# Design review of a minibinder against a Pseudomonadaceae SCO family protein

A tryptophan marked the binding site on this target, an SCO family protein from Pseudomonadaceae. It lay on a strand that continued through threonine, methionine, alanine and proline, near a histidine-bearing helix. The structures and binding effects described here came from computational prediction rather than measurement.

Target sequence: MNTRRNLIGSLGAGLFGLAALGAMGASTERQPMARSGNARFPNPTLFTHQGRKVQFYEELIRGKVVVLNMMYASCGRNCPTATANLRKVQQMLGERVGREVFMYSITLQPELDQPRHLQEYVDKFHIGPGWEYLTGDPQDILDLRYALGFYDVDPLVDGNQLTHTGMVRIGYEPIGRWTMAPALTDPEHILSAINHVDPRVELTGWGMQPQES

Starting binder, 69 residues: MVIVIILVKEGDIFPWKKYRVSEEKAKEILDFLRKKYPDLIVPEDGKYLWLEDENGNELKVFVLPDQNQ

Folding the sequences together gives this model.
Amino acid sequence: MNTRRNLIGSLGAGLFGLAALGAMGASTERQPMARSGNARFPNPTLFTHQGRKVQFYEELIRGKVVVLNMMYASCGRNCPTATANLRKVQQMLGERVGREVFMYSITLQPELDQPRHLQEYVDKFHIGPGWEYLTGDPQDILDLRYALGFYDVDPLVDGNQLTHTGMVRIGYEPIGRWTMAPALTDPEHILSAINHVDPRVELTGWGMQPQES
Amino acid sequence: MVIVIILVKEGDIFPWKKYRVSEEKAKEILDFLRKKYPDLIVPEDGKYLWLEDENGNELKVFVLPDQNQ
């Protein structure tokens, strides 16, 4: 009603205004995201947990609704919890997974996580079809981590692999519609974010309306 | 304690901040945001708030339990 420039531009200032309200709690880092778009994604060779050789952009991203996270098999707390949460999302998506929505987990430790180790992880968590675990050359994985926005501007934070396990990146590549969500948020919230980017789902079809007071 | 994550999408950039706060403070943050942005979409659980503007920029707010992060 009163602000005229750009509602979200004002939200950017509001995000910093919430930091000025810091008496409400401790604030942590911001993470800028890499640019999205068809020509901006790297296309390295990766290997699935089944040992299949794939091209990241051409085979996994192009033309698809995707849900991406990063993990490593020896991660003792955040990754098992995030995996279990995303498994709930997989179950809620049902038959859409592997047809309309594609899930990918990329190891942060490709030197240690070979396809067979990722297969053991998949078996342990009962991961269903349509969700691929990916490893590859360490430099390629590092480049992907940055391109997908799993980084921090503070080198001490960025160097801690655990800090990159907390978010999922969700998008529909053909129109550059990307968003993120915490891996540990309510599975319904992740599902809502997926439906928001999915062109087959009308916005009102996910049952949300502007709040009326 | 809960975790409040606020994510702002501006074009291809998704800055976000995480706040560890009491449940009471989380409610105060959400009430403040609802007053400031009356067009926020709030699902029934009140733990995911969403706004998209006419330029495709987004504000998202998530409230999570304070556990393994």

Each step mutated the binder's parent sequence, meaning the best design up to that point.

## Step 1: V42->A

The V42->A variant showed neither gain nor loss in predicted binding. Position 42, on the binder's third strand, had no steady contact with the target as valine or alanine, which may explain why trimming it was tolerated despite a shift in pose. V42 stayed.

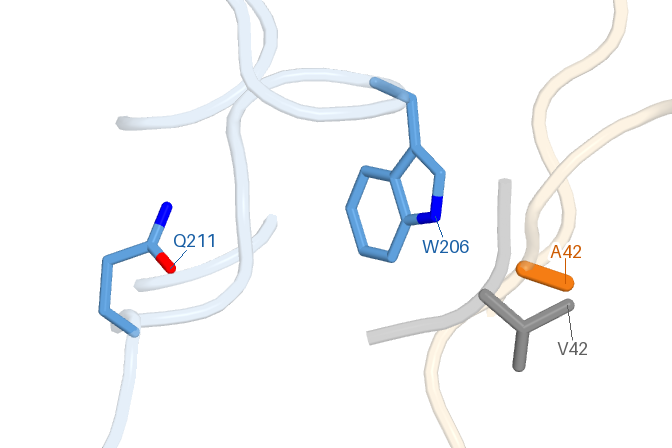
Binder mutation V42->A near target W206 and Q211, with the old side chain in gray, the new one in orange and target residues in blue. Throughout, dashed lines are the polar contacts of just the one model drawn; the text follows the consensus of the predictions, so the two can differ.

## Step 2: D12->H, Y19->I and L64->I

For D12->H, Y19->I and L64->I, the prediction was a loss of affinity. In a binder loop, D12 had only grazed target M33, R35 and S36, whereas histidine lay against N38 and A39 and hydrogen-bonded to the N38 backbone.

As the pose moved, however, position 19 on the second strand lost target S27, and position 64 on the fifth lost target P182 while keeping L184 and T185. The lost packing may have outweighed the new bond, though no single mutation could be blamed. None was kept.

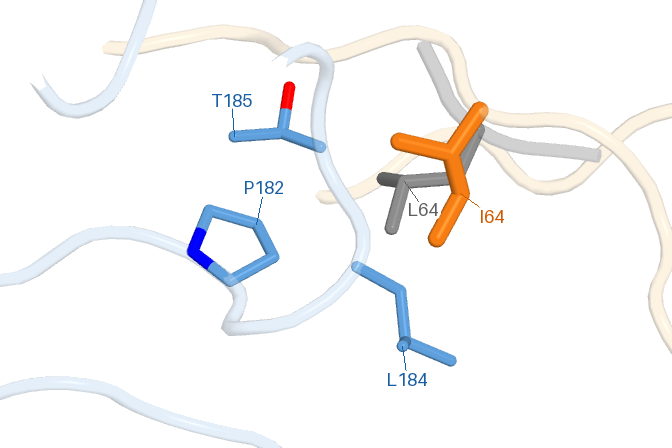
Binder mutation L64->I beside target P182, L184 and T185.

## Step 3: L59->F

L59->F left the design a far weaker binder in the prediction and was dropped. The fifth-strand leucine had rested against target L11, but the phenylalanine variant could not be placed reliably on the target. Both side chains are hydrophobic, so the bulk or flat shape of the ring was the likelier difficulty.

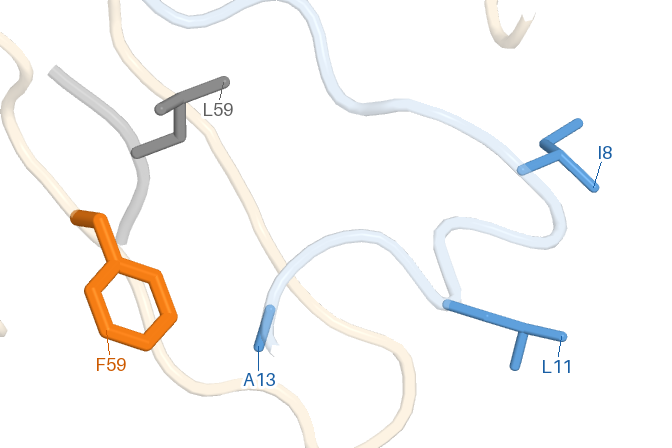
Binder mutation L59->F with target I8, L11 and A13.

## Step 4: E10->K, F62->W and Q67->E

The variant with E10->K, F62->W and Q67->E was predicted to bind better and became the parent sequence. On the fifth strand, W62 retained the phenylalanine's packing against target A181, P182 and T185 but gave up H189 in a shifted pose. Binder position 10 lost a faint contact with target I8, while E67, in a loop, brushed target N78 and L184.

The broader indole ring may have covered the small alanine, proline and threonine side chains more fully, but its effect was not separated from the charge changes.

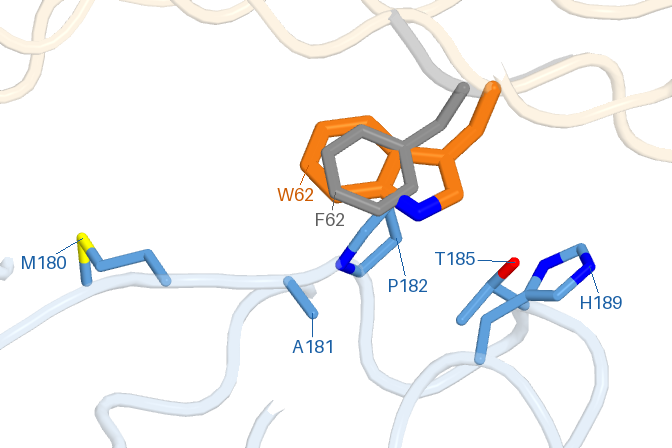
Binder mutation F62->W with target M180, A181, P182, T185 and H189.

## Step 5: V8->G, F32->I and E67->H

V8->G, F32->I and E67->H brought a large predicted loss of affinity and were discarded. Binder V8 had only skimmed target I8, E67 had marginal contacts, and helical F32 by then had no steady partner. Those contacts did not explain why the variant lacked a dependable binding mode. Glycine favors strands much less than valine does, so a loosened first strand was one possibility.

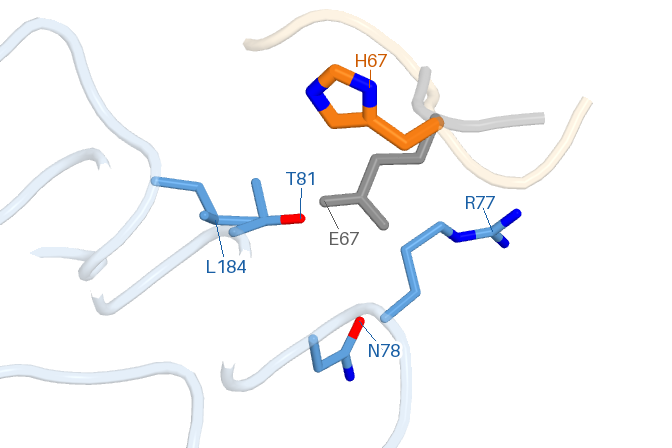
Binder mutation E67->H, with the variant overlaid on the earlier design's pose, near target R77, N78, T81 and L184.

## Step 6: K47->L, L51->I and K60->Y

K47->L, L51->I and K60->Y made the modelled binding far weaker, and the parent sequence stood. No trustworthy complex emerged. Beforehand, binder K60 on the fifth strand had hydrogen-bonded to target T179, while K47 had only grazed target H189 and L51 had no steady contact. That made position 60 the natural suspect, although this step did not isolate it.

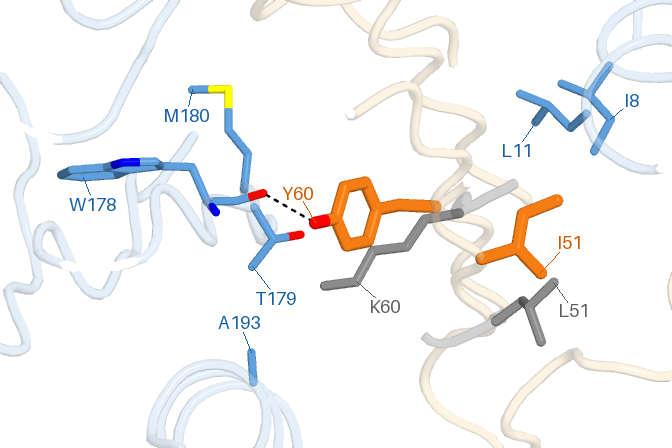
Binder mutations K60->Y and L51->I with target I8, L11, W178, T179, M180 and A193.

## Step 7: L59->Y

The L59->Y variant was predicted to bind far worse and was rejected. Binder L59 had packed against target I8 in this parent sequence, and with tyrosine the binder's placement became uncertain. Phenylalanine had done the same without a hydroxyl, suggesting that the aromatic ring itself fitted poorly among the target's aliphatic side chains.

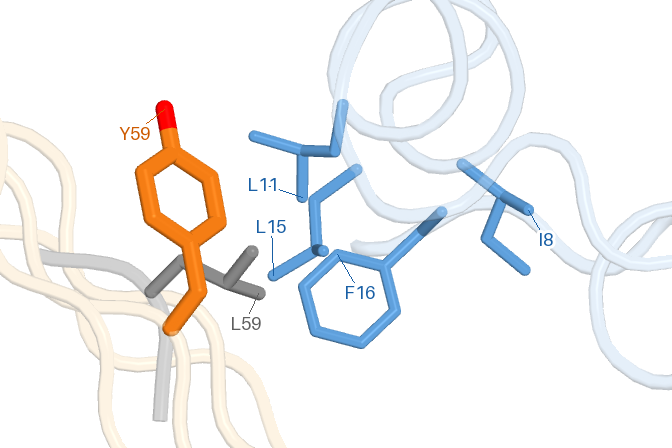
Binder mutation L59->Y with target I8, L11, L15 and F16.

## Step 8: E58->I, W62->F and E67->L

For E58->I, W62->F and E67->L, the computed outcome was lower affinity, so none went forward. Isoleucine at fifth-strand position 58 traded a hydrogen bond to target T179 for glancing contacts with I8 and W178. Binder F62 regained target H189, and L67 found no steady partner.

The pose also shifted, costing binder K9 its hydrogen bond to the target W178 backbone and binder I41 its packing against target W206. The lost bonds along the target strand were a plausible cause, though removing the tryptophan may also have mattered.

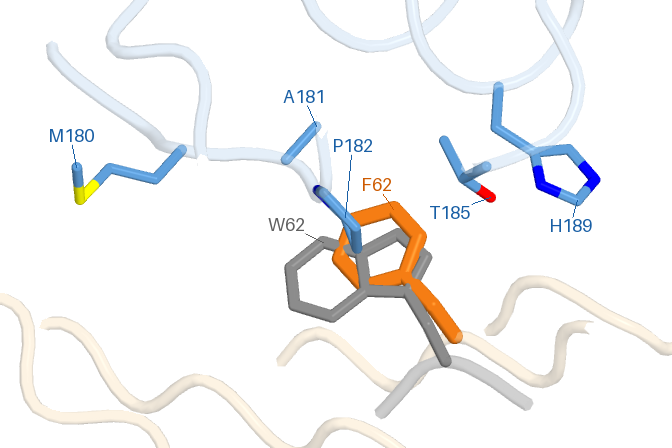
Binder mutation W62->F with target M180, A181, P182, T185 and H189.

## Step 9: E58->R

E58->R left a binder expected to be far weaker, and E58 stayed. The glutamate had hydrogen-bonded to target T179, whereas arginine yielded no credible arrangement of the complex. Reversing the charge and lengthening the side chain may have disrupted that pairing, which the isoleucine variant had also lost.

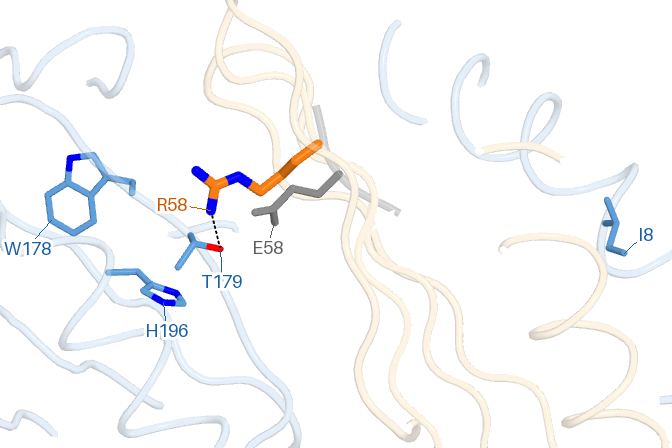
Binder mutation E58->R with target I8, W178, T179 and H196.

## Step 10: L33->V

The L33->V variant was predicted to bind about as well as the parent sequence and was not adopted. Neither residue at this helix position engaged the target steadily, but the pose moved. Binder F32, L59 and L64 gained packing against target L18, L15 and P182, respectively, while binder E52 lost its salt bridge to target R177. These changes may have roughly cancelled.

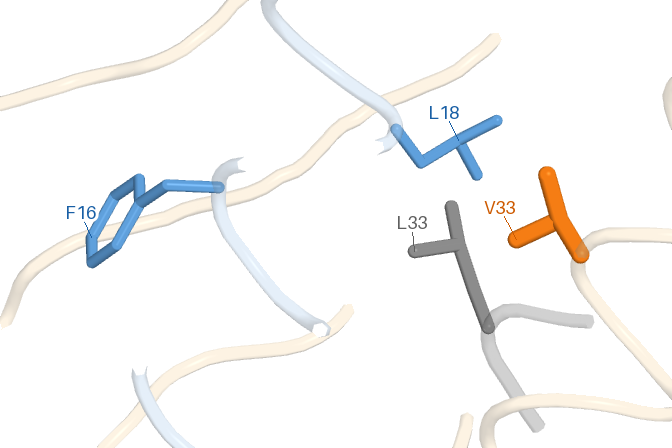
Binder mutation L33->V near target F16 and L18.

## Step 11: K60->F

K60->F produced a large drop in predicted affinity and was set aside. The lysine had hydrogen-bonded to target T179, and its replacement left the binding geometry unresolved. Together with the tyrosine variant in step 6, this suggested that a flexible, polar side chain suited the position better than a rigid ring.

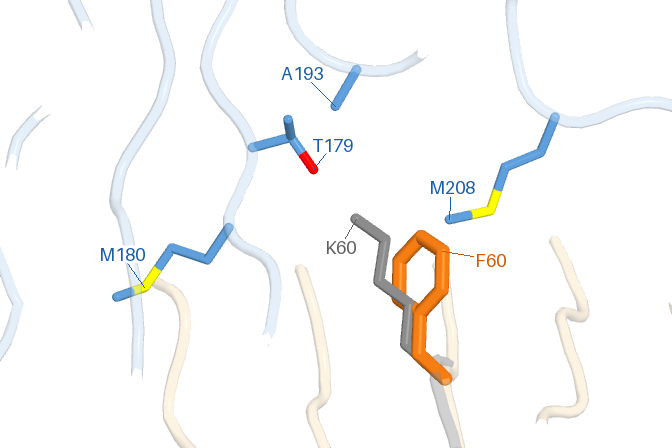
Binder mutation K60->F with target T179, M180, A193 and M208.

## Step 12: P43->E

P43->E made the design a stronger predicted binder and joined the parent sequence. The third-strand proline had lain against target M208, while glutamate lightly touched target S192 in a shifted pose. So faint a contact hardly explained the gain. A carboxylate can accept a hydrogen bond from serine, however, and removing proline may also have allowed a more regular strand.

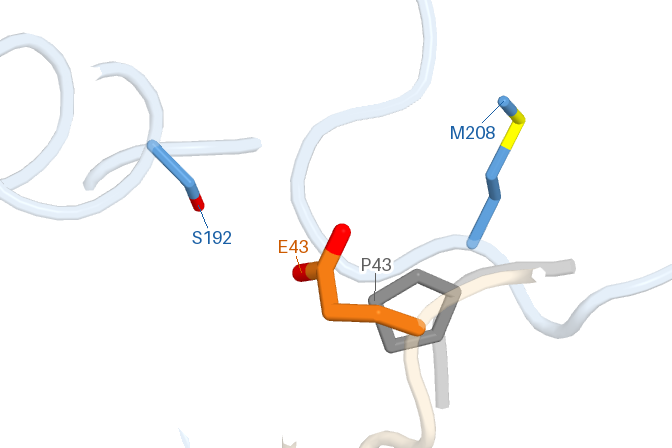
Binder mutation P43->E with target S192 and M208.

## Step 13: P15->S

The P15->S variant was predicted to bind far better and was carried forward. On the second strand, proline had just reached target P32 and serine had no steady contact, so the benefit appeared indirect.

In the new pose, binder W16 gained packing against target M180, and binder W50 exchanged target W206 for A193. Binder D45 moved away from the like charge of target D186, while binder D12 lost contact with target R35. Serine restores the backbone NH that proline lacks, and may have let the sheet settle with better packing and less repulsion.

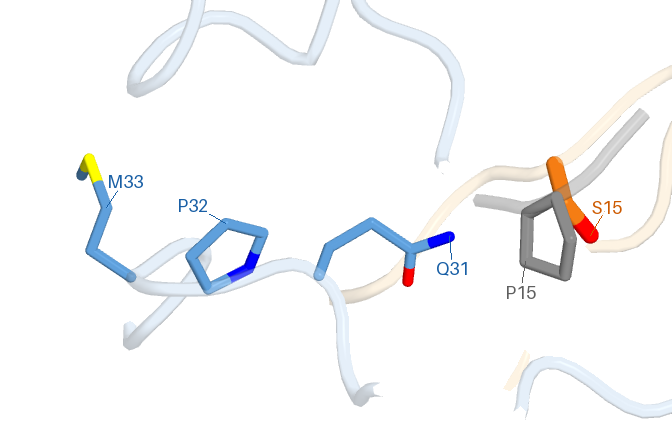
Binder mutation P15->S near target Q31, P32 and M33.

## Step 14: I13->W, W16->D and E54->R

With I13->W, W16->D and E54->R, predicted affinity fell, and the set was dropped. On the second strand, D16 formed a salt bridge with target R30 in place of the tryptophan's packing against M167 and M180. Binder W13 reached target E29, R30 and Q31, where isoleucine had had no steady contact. Loop position 54 lost target I8, and the pose shifted.

Methionines pack well against aromatic rings, and new contacts with a polar stretch may not have repaid that loss. The mutations were not tested separately.

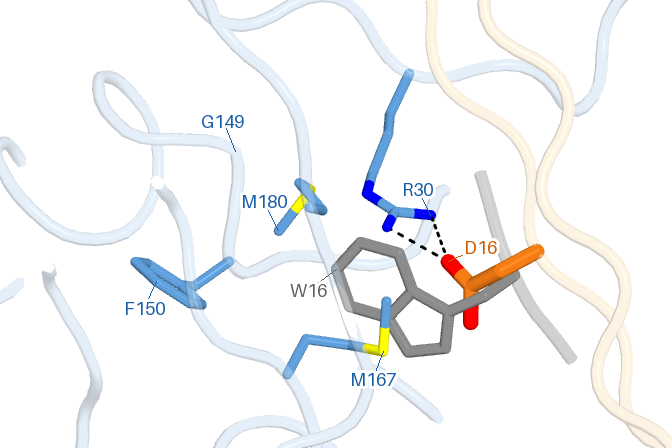
Binder mutation W16->D with target R30, G149, F150, M167 and M180.

## Step 15: L64->I

L64->I left the binder weaker in the prediction, so L64 stayed. Leucine had packed against target T185, and isoleucine reached P182 and L184 as well. However, the altered pose returned binder D45 to the vicinity of target D186 and separated binder W50 from target A193.

Isoleucine, which branches nearer the backbone, had also accompanied a shifted pose and a predicted loss in step 2. It may have reseated the binder at a cost elsewhere in the interface.

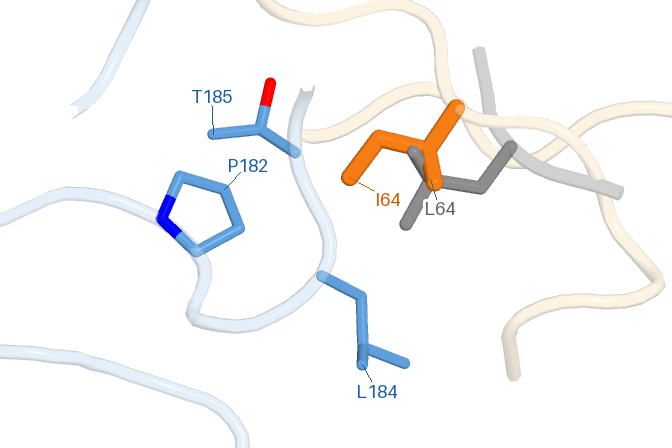
Binder mutation L64->I with target P182, L184 and T185.

## The resulting design

The best design came from step 13 and carried E10->K, P15->S, P43->E, F62->W and Q67->E. It was predicted to bind far better than the starting binder, with a confidently modelled interface.

Final sequence: MVIVIILVKKGDIFSWKKYRVSEEKAKEILDFLRKKYPDLIVEEDGKYLWLEDENGNELKVWVLPDENQ

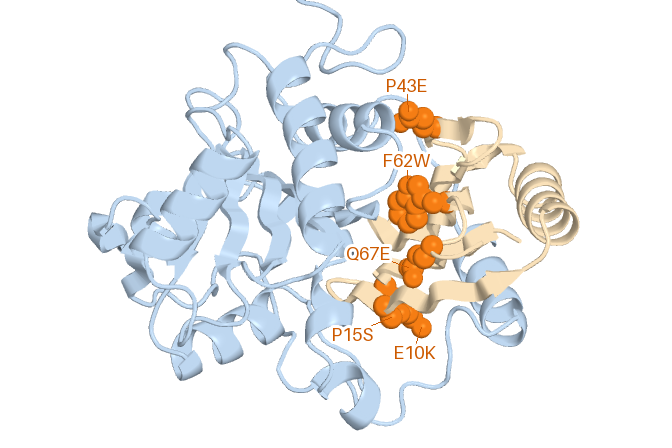
The whole final complex, with the target in pale blue, the binder in pale orange and side chains that differ from the start as orange spheres.

## What the target wanted from a binder

The predictions favored hydrogen bonds along the target strand. Binder K9 bonded to the target W178 backbone, E58 to T179, and K60 to both T179 and the M180 backbone.

Around these bonds, they favored hydrophobic cover. Binder F14 lay over target W178 to M180, W16 against M167 and M180, and W62 across A181, P182 and T185. Aliphatic binder residues I5, L7, L59 and L64 met target P182, M180, L15 and T185, respectively.

The neighboring target helix took acidic and aromatic partners. In the final model, binder E43, D45 and E52 hydrogen-bonded to target S192, H189 and H196, respectively, while binder Y48 packed against H189 and W50 against A193 and H196. Many interface positions were never mutated, so their roles rested on modelled contacts alone.

The predictions favored serine at binder position 15 and glutamate at 43 over proline. They disfavored aromatic rings at 59 and 60, arginine at 58 and isoleucine at 64. More tentatively, they also disfavored trading W16 for a salt bridge, and poses that put binder D45 close to target D186.